# Fitting a nanobody to a DUF4326 protein

How can one binder suit a surface that is both oily and charged? At this site on a DUF4326 domain-containing protein from Alphaproteobacteria, aromatic and sulfur-containing side chains lie among acidic and basic ones, spread over helices and loops. Covering nonpolar groups is generally favorable, but burying a polar group without a partner carries a cost.

The target sequence is: MGEPIRMQRKRTPGWKMPPNTVSVTRPGKWGNPLRVGMWKDFTAADAVRQYQAWLDRDPAVRSYENCFGKPPSCEEIRAELGGKNLACWCALDQPCHADVLLELANRPSAPEPQHNGERR

The starting binder, a 118-residue nanobody, is: QVQLVETGGGLVQAGGSLRLSCATSGFIDDSNAVGWYRQAPGKERELVASIIGRDIISYADSVKGRFTISRDNAKNTISLEMNSLKPDDTAVYYCNIITPRDPFKQNWGQGTQVTVSS

Structure prediction before any mutation:
């Protein structure tokens, strides 16, 4: 089984979400609330950098929680997205928050994820 | 970089009203989230009211029902109408863009002092 990858969603007729793949598009839980064009000259890279800061709960972006809600926790990211391909509309040659989620979801961690409804 | 000038503060008795205004030197449109913050002595600056787009408005629990935020994109202004003021509302009030282009280099205005006497 290969490593999980980032994929581009398509609007073409007949296209289907592959198995073991989660969509990380807006307006869903995993969408990036920071968009290219939000500011003049606001790039995809800018959007990803600020997304990372929001996930990290960086003090500089504390107000983002009032706009976008609390970020998903590292535990939620690993539990829901670990081992899964992540699909977004972004072209694969552009920066995308899916790359951030992919890394966090599959990063080795000191404590193991808890199984839902089971004891440690 | 957006420059911000807050006005409208002053001394008011508890139960009174004030209207704060924020003039911006830059373009602010519906894609920007803007808000009012306050900072009391010895406390951290806190967001008390925010508006995203035309109609996504949020308030801190401590001011809900008493404060009203509004924006006028044609005049590049953001306003905070404050009613039923309490001594605990005493603070310097600041406006800013909540989702700035670079949150790591954000500028703040001098703010406007609101003092509520009991």
């Amino acid at each position: 089984m290969g490593e999980p990858i980032r994929m581009q969603r398509k609007r073409t007729p007949g296209w289907k979400m592959p198995p073991n793949t989660v969509s990380v598009t807006r307006p869903g839980k995993w969408g990036n609330p920071l968009r290219v064009g939000m500011w003049k000259d606001f790039t995809a890279a800018d959007a990803v950098r600020q997304y990372q800061a929001w996930l990290d709960r960086d003090p500089a972006v504390r107000s983002y929680e009032n706009c976008f809600g609390k970020p998903p926790s590292c535990e939620e990211i690993r539990a829901e997205l670990g081992g899964k391909n992540l699909a977004c509309w972004c072209a694969l040659d552009q920066p995308c928050h899916a790359d951030v989620l992919l890394e966090l979801a599959n990063r080795p961690s000191a404590p193991e994820p808890q199984h839902n409804g089971e004891r440690r | 970089q957006v420059q911000l000038v807050e006005t409208g503060g002053g001394l008011v008795q508890a139960g009174g009203s004030l209207r704060l205004s924020c003039a911006t030197s830059g373009f602010i449109d519906d894609s920007n989230a803007v808000g009012w913050y306050r900072q009391a002595p010895g406390k951290e600056r806190e967001l008390v009211a925010s508006i995203i787009g035309r109609d996504i408005i949020s308030y801190a629990d401590s001011v809900k029902g008493r404060f009203t935020i509004s924006r006028d994109n044609a005049k590049n202004t953001i306003s905070l109408e404050m009613n039923s003021l309490k001594p605990d509302d005493t603070a310097v009030y600041y406006c800013n863009i909540i989702t700035p282009r670079d949150p790591f280099k954000q500028n703040w205005g001098q703010g406007t002092q609101v003092t509520v006497s009991s």

All structures and outcomes here are computed predictions, and none comes from an assay. Residues are numbered sequentially along each chain, without an antibody numbering scheme. Every mutation is in the binder, mostly in its recognition loops, CDR1, CDR2 and CDR3. Each round modifies the running best, initially the starting design, and is compared with it.

## The loops facing the target's Trp39 and Cys67

Round 1. What happens when CDR3 takes I98Q and P100G together?

Prediction: A large loss, and neither mutation is kept. The binder's Ile98 rests against the target's Ser63 and Cys67 and hydrogen-bonds to Ser63 through its backbone, while Pro100 lies against the target's Tyr64. The variant has no reliable placement. Glutamine brings a polar group to a partly nonpolar contact and glycine loosens the loop, so either could be responsible.

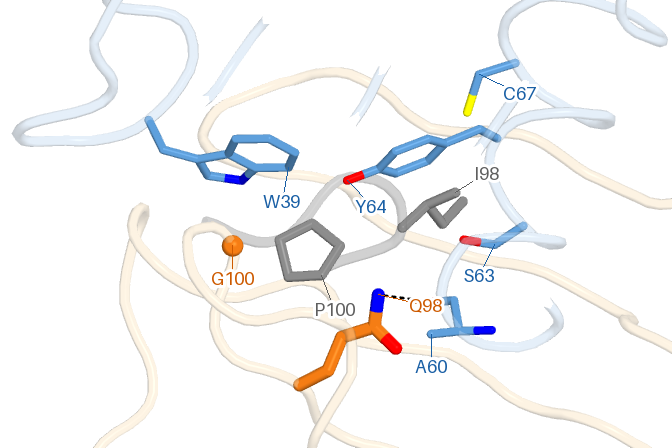
I98Q and P100G near the target's Ser63, Tyr64 and Cys67, with old side chains gray, new ones orange and target residues blue. Dashes in these pictures mark polar contacts in a single prediction; the discussion ignores those that don't recur across predictions.

Round 2. How does I52L in CDR2 fare?

Prediction: It ranks far lower and is dropped. The binder's Ile52 touches the target's Cys67, whereas the leucine variant cannot be positioned with confidence. Leucine is the same size but branches farther from the backbone. Shape may matter in this setting, though the contacts do not explain so large an effect.

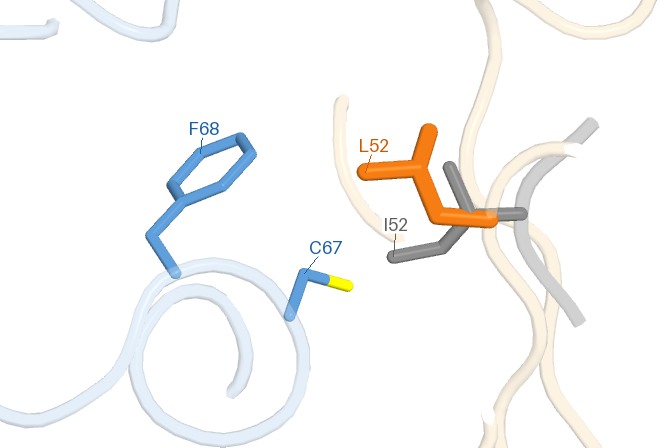
I52L beside the target's Cys67 and Phe68.

Round 3. What does I97W do at the base of CDR3?

Prediction: It ranks higher and becomes the running best. The binder's Ile97 already meets the target's Trp39, and Trp97 keeps that partner. A broad indole ring probably covers this aromatic side chain better than a short aliphatic one does.

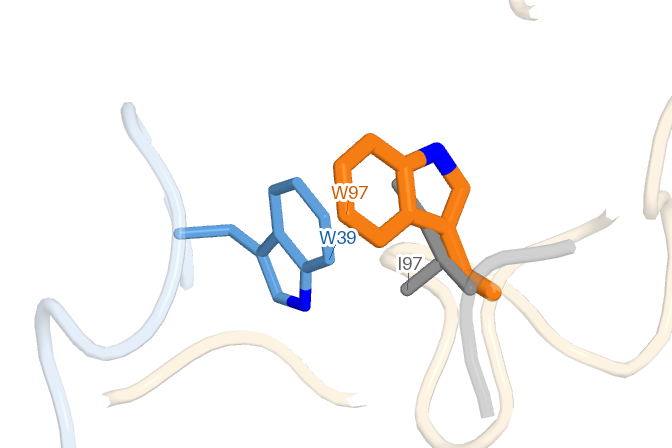
I97W with the target's Trp39.

## CDR3 and the charged edge of the site

Round 4. What is the effect of F104H in CDR3?

Prediction: It is predicted to diminish binding sharply, so phenylalanine stays. The binder's Phe104 lies across the target's Arg49, Ala53 and Ala60, but with histidine no dependable binding arrangement emerges. A smaller, more polar ring may be a poor cover for alanine methyl groups.

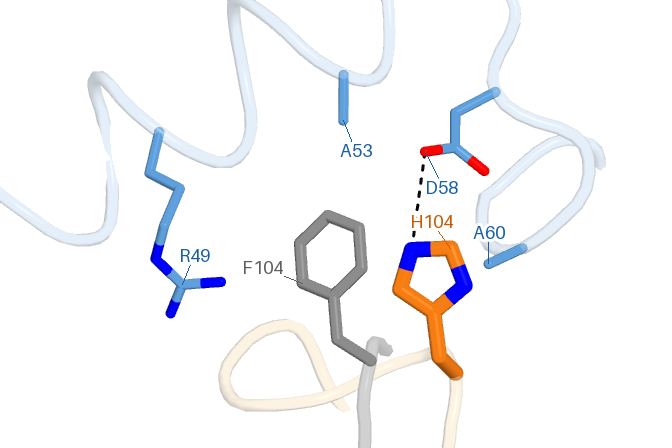
F104H among the target's Arg49, Ala53, Asp58 and Ala60.

Round 5. How do I98L and F104R perform as a pair in CDR3?

Prediction: The pair ranks far lower and is set aside. The variant's position is too uncertain to assign contacts. Leucine reshapes the side chain facing the target's Ser63 and Cys67, and arginine replaces the ring beside the target's Arg49 with a like charge. Repulsion is plausible, but the two effects cannot be separated.

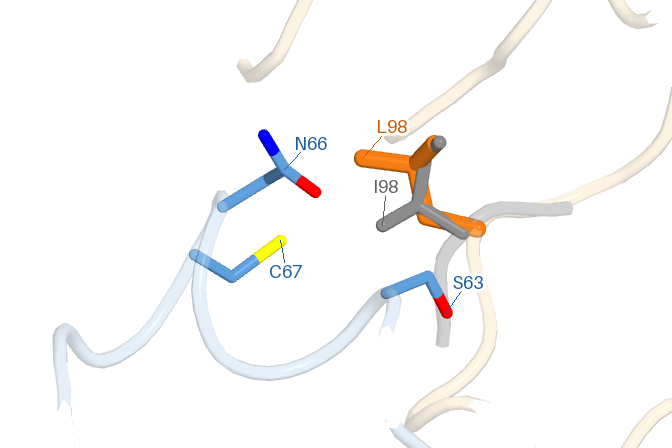
I98L near the target's Ser63, Asn66 and Cys67, with the variant superimposed on the earlier pose.

Round 6. What follows from D102R with F104Y, both in CDR3?

Prediction: A large loss leaves the running best unchanged. The binder's Asp102 only grazes the target's Arg49 and Gln50, so reversing its charge could put two positive groups close together. Tyrosine adds a hydroxyl to the ring that covers the target's Ala53 and Ala60. No trustworthy complex is available to show which matters more.

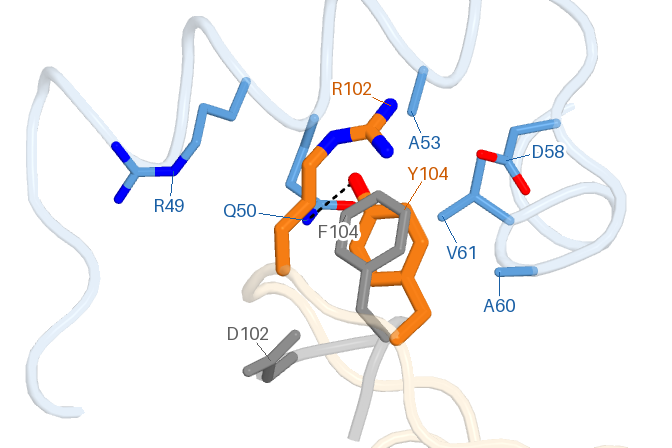
D102R and F104Y near the target's Arg49, Gln50, Ala53 and Ala60.

Round 7. Where does S58L in CDR2, combined with R101T in CDR3, leave the design?

Prediction: It ranks far lower, and both mutations are discarded. The binder's Ser58 merely brushes the target's Asn66, but Arg101 is deeply involved. It lies against the target's Trp39 and Phe42, forms a salt bridge with Asp46, hydrogen-bonds to the backbone of Asp41 and uses its own backbone to bond to Gln50. The variant has no clear placement. Threonine lacks arginine's reach and charge, making it the likelier cause, though Leu58 may contribute.

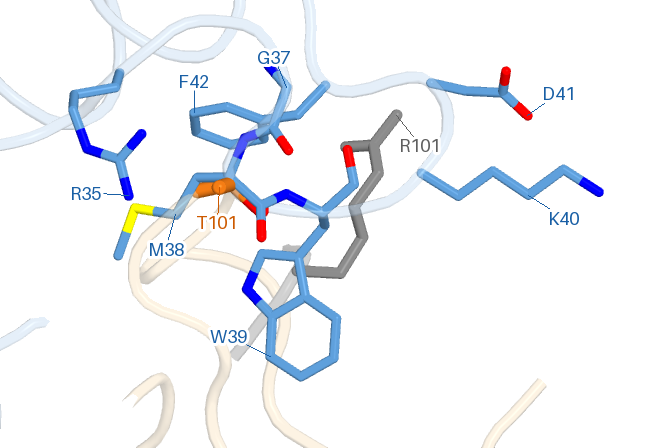
R101T near the target's Trp39, Asp41 and Phe42, with the variant superimposed on the earlier pose.

## Where CDR1 and CDR2 meet CDR3

Round 8. What does A33D bring to CDR1?

Prediction: It brings a large loss and is not retained. The binder's Ala33 makes only glancing contact with the target's Cys67, and the aspartate variant finds no convincing fit. A carboxylate here may be cut off from water with no positive partner, so even a marginal contact position can be sensitive.

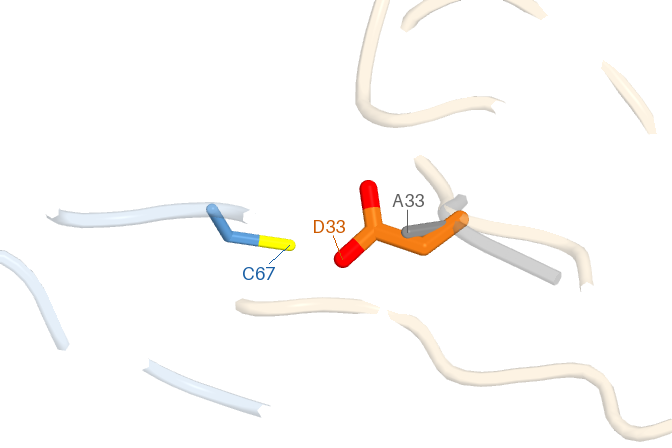
A33D beside the target's Cys67, with the variant superimposed on the earlier pose.

Round 9. How does CDR3 respond to T99S plus P100Y?

Prediction: The combination is predicted to diminish binding greatly and is dropped. The binder's Thr99 nestles among the target's Met38, Tyr64, Cys67 and Phe68, with a backbone hydrogen bond to Trp39. Pro100 touches the target's Tyr64 and, in the running best, also bonds to it through the backbone. The variant's placement is unresolved. Serine removes a methyl group from a nonpolar cluster, while tyrosine adds bulk and frees the backbone, and either could hurt.

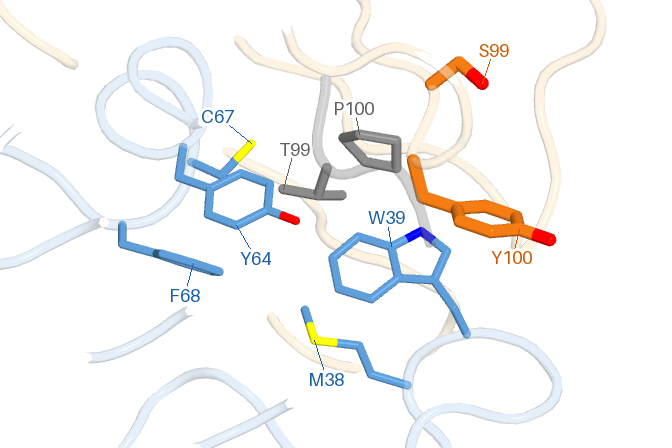
T99S and P100Y with the target's Met38, Trp39, Tyr64, Cys67 and Phe68.

Round 10. What happens when CDR2 receives S50W and I52L?

Prediction: The pair is predicted to boost binding, and both mutations enter the running best. The binder's Ser50 hardly reaches the target's Asn66, whereas Trp50 leans on it and hydrogen-bonds to its backbone. Leu52 gives up isoleucine's contact with the target's Cys67 and has no stable replacement. The contacts point toward tryptophan, although this round alone cannot assign credit. Leucine's cost in round 2 evidently does not rule it out in other surroundings.

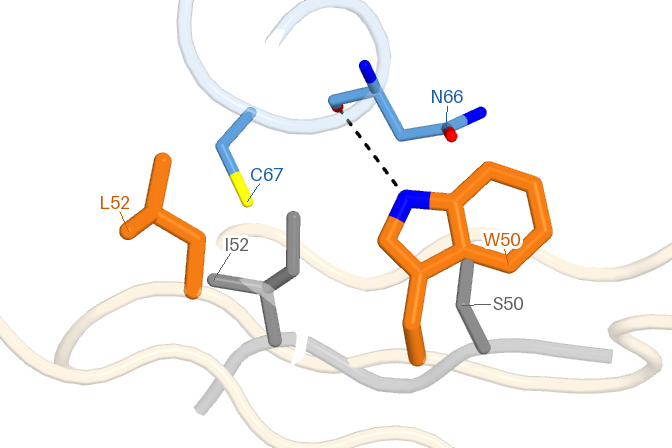
S50W and I52L beside the target's Asn66 and Cys67.

Round 11. How does N32F in CDR1 fare alongside W97I in CDR3?

Prediction: The variant ranks far lower and is not carried forward. The binder's Asn32 hydrogen-bonds to the backbone of the target's Met38 and, like Trp97, touches the target's Trp39. The new contacts cannot be established. Phenylalanine's side chain cannot make that hydrogen bond, and isoleucine reverses the gain of round 3, so both may weaken the hold on this target loop.

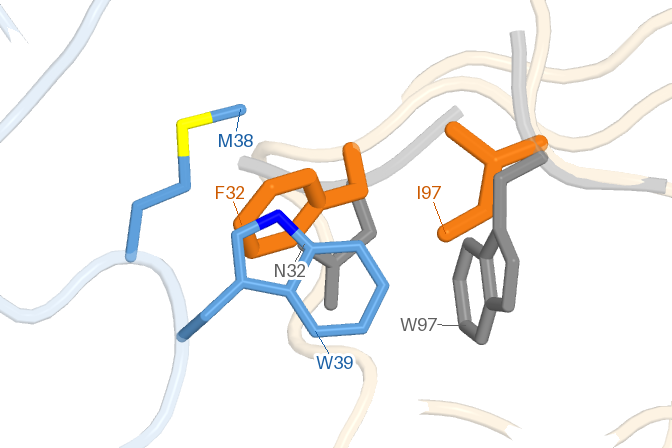
N32F and W97I near the target's Met38 and Trp39, with the variant superimposed on the earlier pose.

Round 12. What does P100V do by itself in CDR3?

Prediction: A large loss, so proline remains. Where the binder's Pro100 meets the target's Tyr64, Val100 instead touches the target's Trp39 and makes a backbone hydrogen bond to its Gln50.

The whole binder shifts. Its Trp50 moves from the target's Asn66 to Ser63 and Tyr64, and its Leu52 reaches the target's Trp39. Meanwhile the binder's Trp97 leaves that tryptophan, and its Ile98 loses the backbone bond to Ser63. Proline probably holds CDR3 in a shape that aligns these contacts, and the new ones do not compensate.

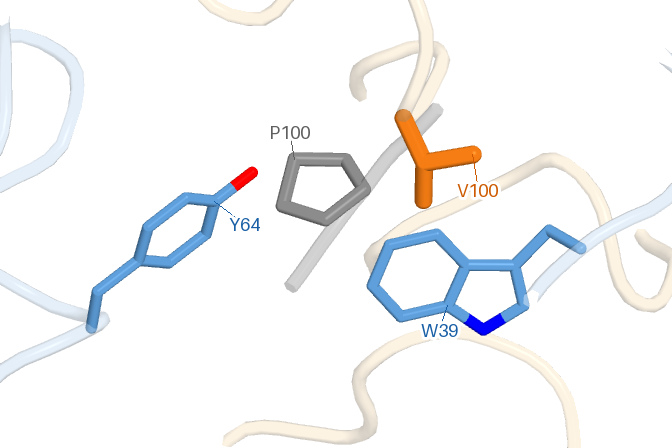
P100V with the target's Trp39 and Tyr64.

Round 13. What comes of S31G in CDR1 with L52F in CDR2?

Prediction: They rank far lower, and the running best stands. The binder's Ser31 only skims the target's Arg35 and Met38, and Leu52 has no consistent partner. The variant cannot be placed reliably. Glycine might loosen CDR1 or phenylalanine might crowd the interface, but the old contacts offer little explanation.

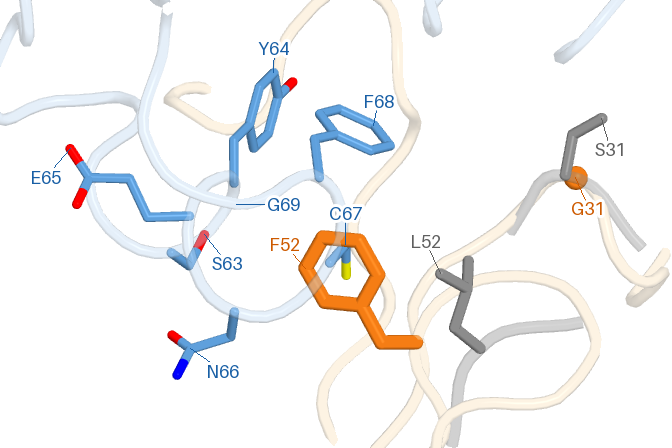
S31G and L52F, with the target's Asn66, Cys67 and Phe68 drawn and the variant superimposed on the earlier pose.

Round 14. What is the effect of W50S alone in CDR2?

Prediction: It ranks lower, so tryptophan stays. The binder's Trp50 covers the target's Asn66 and bonds to its backbone, while Ser50 makes no lasting contact. The binder's Thr99 also loses touch with the target's Cys67. This reversal isolates a benefit of Trp50, probably because the large ring both spans the gap and offers a hydrogen-bond donor.

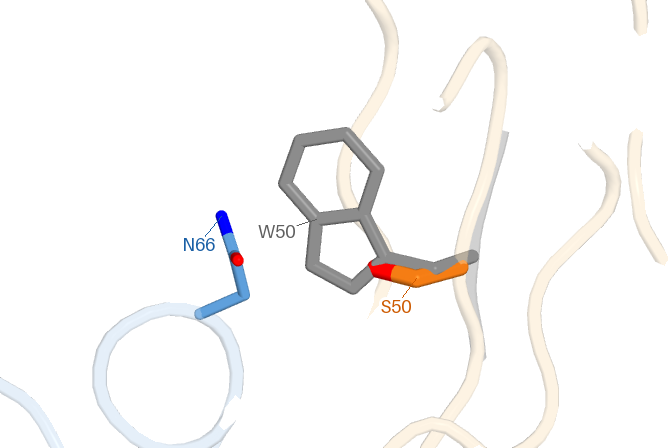
W50S beside the target's Asn66.

## The middle of CDR3 and its neighbors

Round 15. How does R101Y in CDR3 fare?

Prediction: It is predicted to diminish binding severely and is discarded. The variant has no well-defined position on the target. Tyrosine could in principle lie against the target's Trp39 and Phe42, but it cannot reproduce the salt bridge from the binder's Arg101 to the target's Asp46. This single mutation suggests that the spot calls for positive charge and flexible reach as well as size.

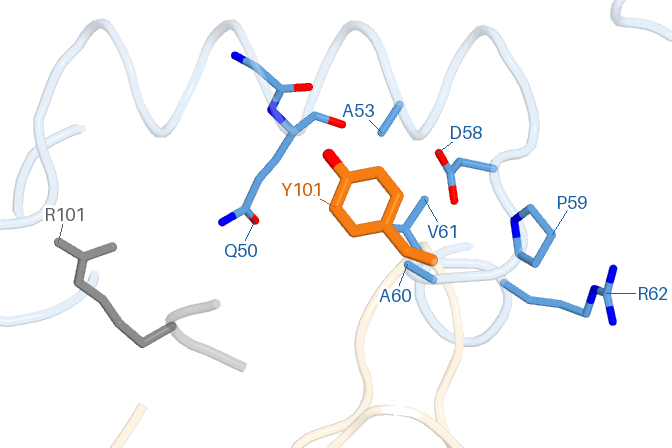
R101Y with target residues including Arg49, Gln50, Ala60 and Val61, the variant superimposed on the earlier pose.

Round 16. What do I98T and R101S do together in CDR3?

Prediction: They produce a large loss, and neither is kept. No credible complex emerges. Threonine retains isoleucine's branching but offers less nonpolar surface to the target's Ser63 and Cys67. Serine is uncharged and probably too short to reach the target's Asp41 and Asp46. The result fits the other replacements of the binder's Arg101 and says little about Thr98 alone.

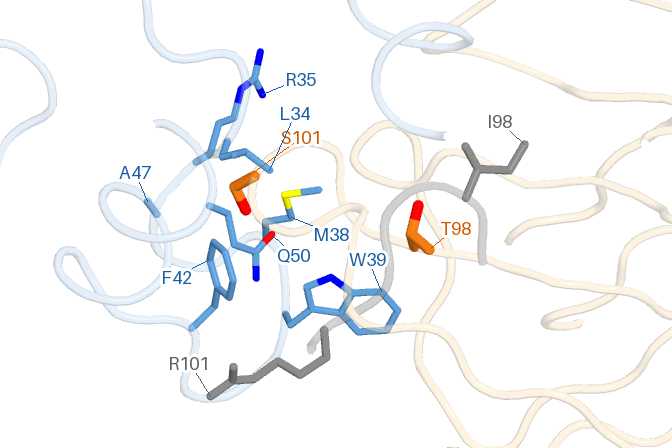
I98T and R101S, with the target's Met38, Trp39, Phe42 and Gln50 drawn and the variant superimposed on the earlier pose.

Round 17. How does N32S in CDR1 combine with P100V in CDR3?

Prediction: The pair ranks far lower and is dropped. Serine shortens the side chain that bonds to the target's Met38 backbone, and valine replaces the proline beside the target's Tyr64. The variant's placement is uncertain. P100V is already costly alone, so the effect of N32S remains unknown, except that it provides no rescue.

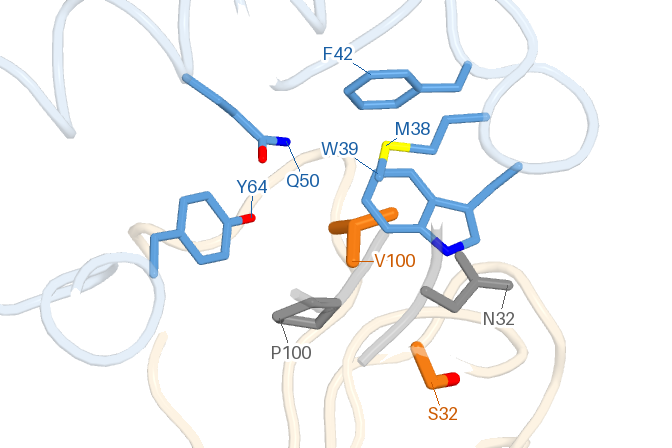
N32S and P100V near the target's Met38, Trp39 and Tyr64.

Round 18. What results from W97I with R101S in CDR3?

Prediction: A large loss leaves the running best as it is. The binder's Trp97 and Arg101 both lie against the target's Trp39, and with smaller residues at both positions no binding arrangement is well supported. Less aromatic coverage and the missing salt bridge to the target's Asp46 could each contribute.

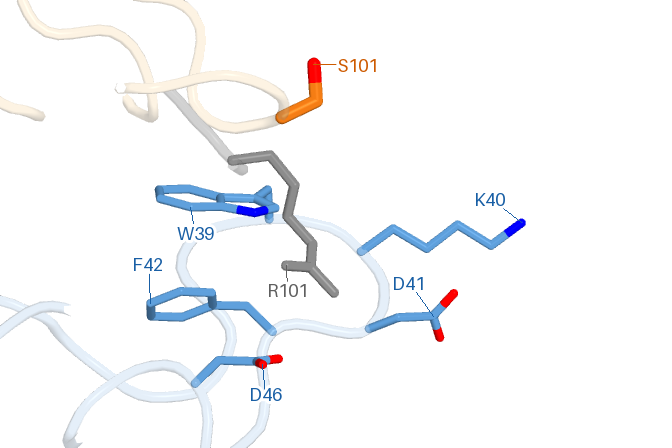
R101S near the target's Trp39, Asp41, Phe42 and Asp46.

Round 19. What happens with L52V in CDR2 and T99I in CDR3?

Prediction: The pair yields a gain and becomes the running best. The binder's Val52 touches the target's Cys67, a contact that Leu52 lacks. Like the original isoleucine, valine branches close to the backbone. The binder's Ile99 keeps threonine's partners, the target's Met38, Tyr64, Cys67 and Phe68, along with the backbone bond to Trp39. Exchanging a hydroxyl for an ethyl group plausibly suits that oily cluster, but neither mutation can be credited alone.

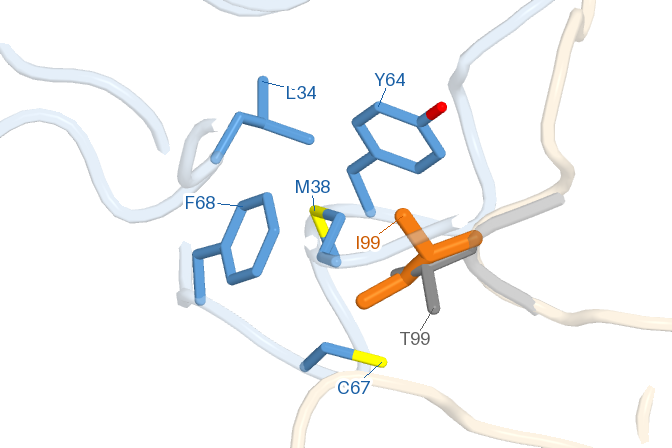
T99I among the target's Leu34, Met38, Tyr64, Cys67 and Phe68.

## The whole interface

The design from round 19 is the overall best, carrying S50W, I52V, I97W and T99I. It ranks far higher than the starting design, and its interface is predicted with moderate confidence.

Its sequence is: QVQLVETGGGLVQAGGSLRLSCATSGFIDDSNAVGWYRQAPGKERELVAWIVGRDIISYADSVKGRFTISRDNAKNTISLEMNSLKPDDTAVYYCNWIIPRDPFKQNWGQGTQVTVSS

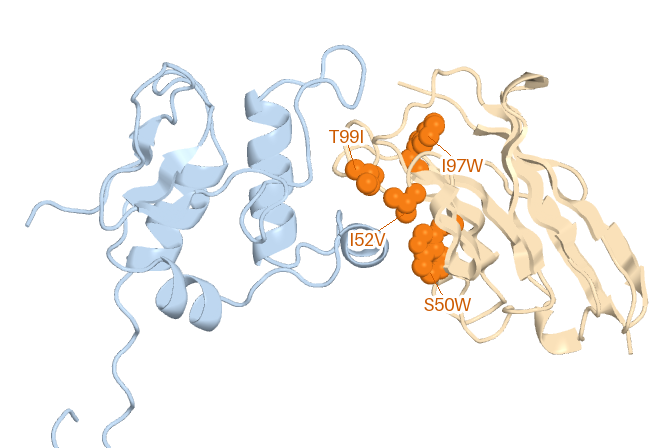
The final complex, with the target pale blue, the binder pale orange and the side chains that differ from the start as orange spheres.

What does this target want from a binder? The predictions favor an interface carried mainly by CDR3. Trp97 covers the target's Trp39, while the branched, nonpolar Ile98 and Ile99 meet the region around the target's Cys67 and make backbone hydrogen bonds. Pro100 appears to set the loop's shape. Arg101 supplies a long, positive side chain that passes the target's aromatic rings to reach Asp46. Pro103 rests on the target's Gln50, Ala60 and Val61, and Phe104 presents a nonpolar ring to Arg49 and Ala60.

In CDR2, the predictions favor tryptophan at position 50, against the target's Asn66. More tentatively, they favor valine or isoleucine at position 52, which both reach the target's Cys67. In CDR1, the binder's Ser31 and Asn32 touch the target's Met38 and Trp39, though neither is tested alone.

The clearest changes to avoid, on these predictions, are aspartate at binder position 33, serine in place of Trp50, valine at 100, tyrosine at 101 and histidine at 104. Leucine at 52 depends on its surroundings. Every variant that replaces Pro100, Arg101 or Phe104 ranks far lower, as does every variant that replaces Ile98, although that position is only ever changed together with another.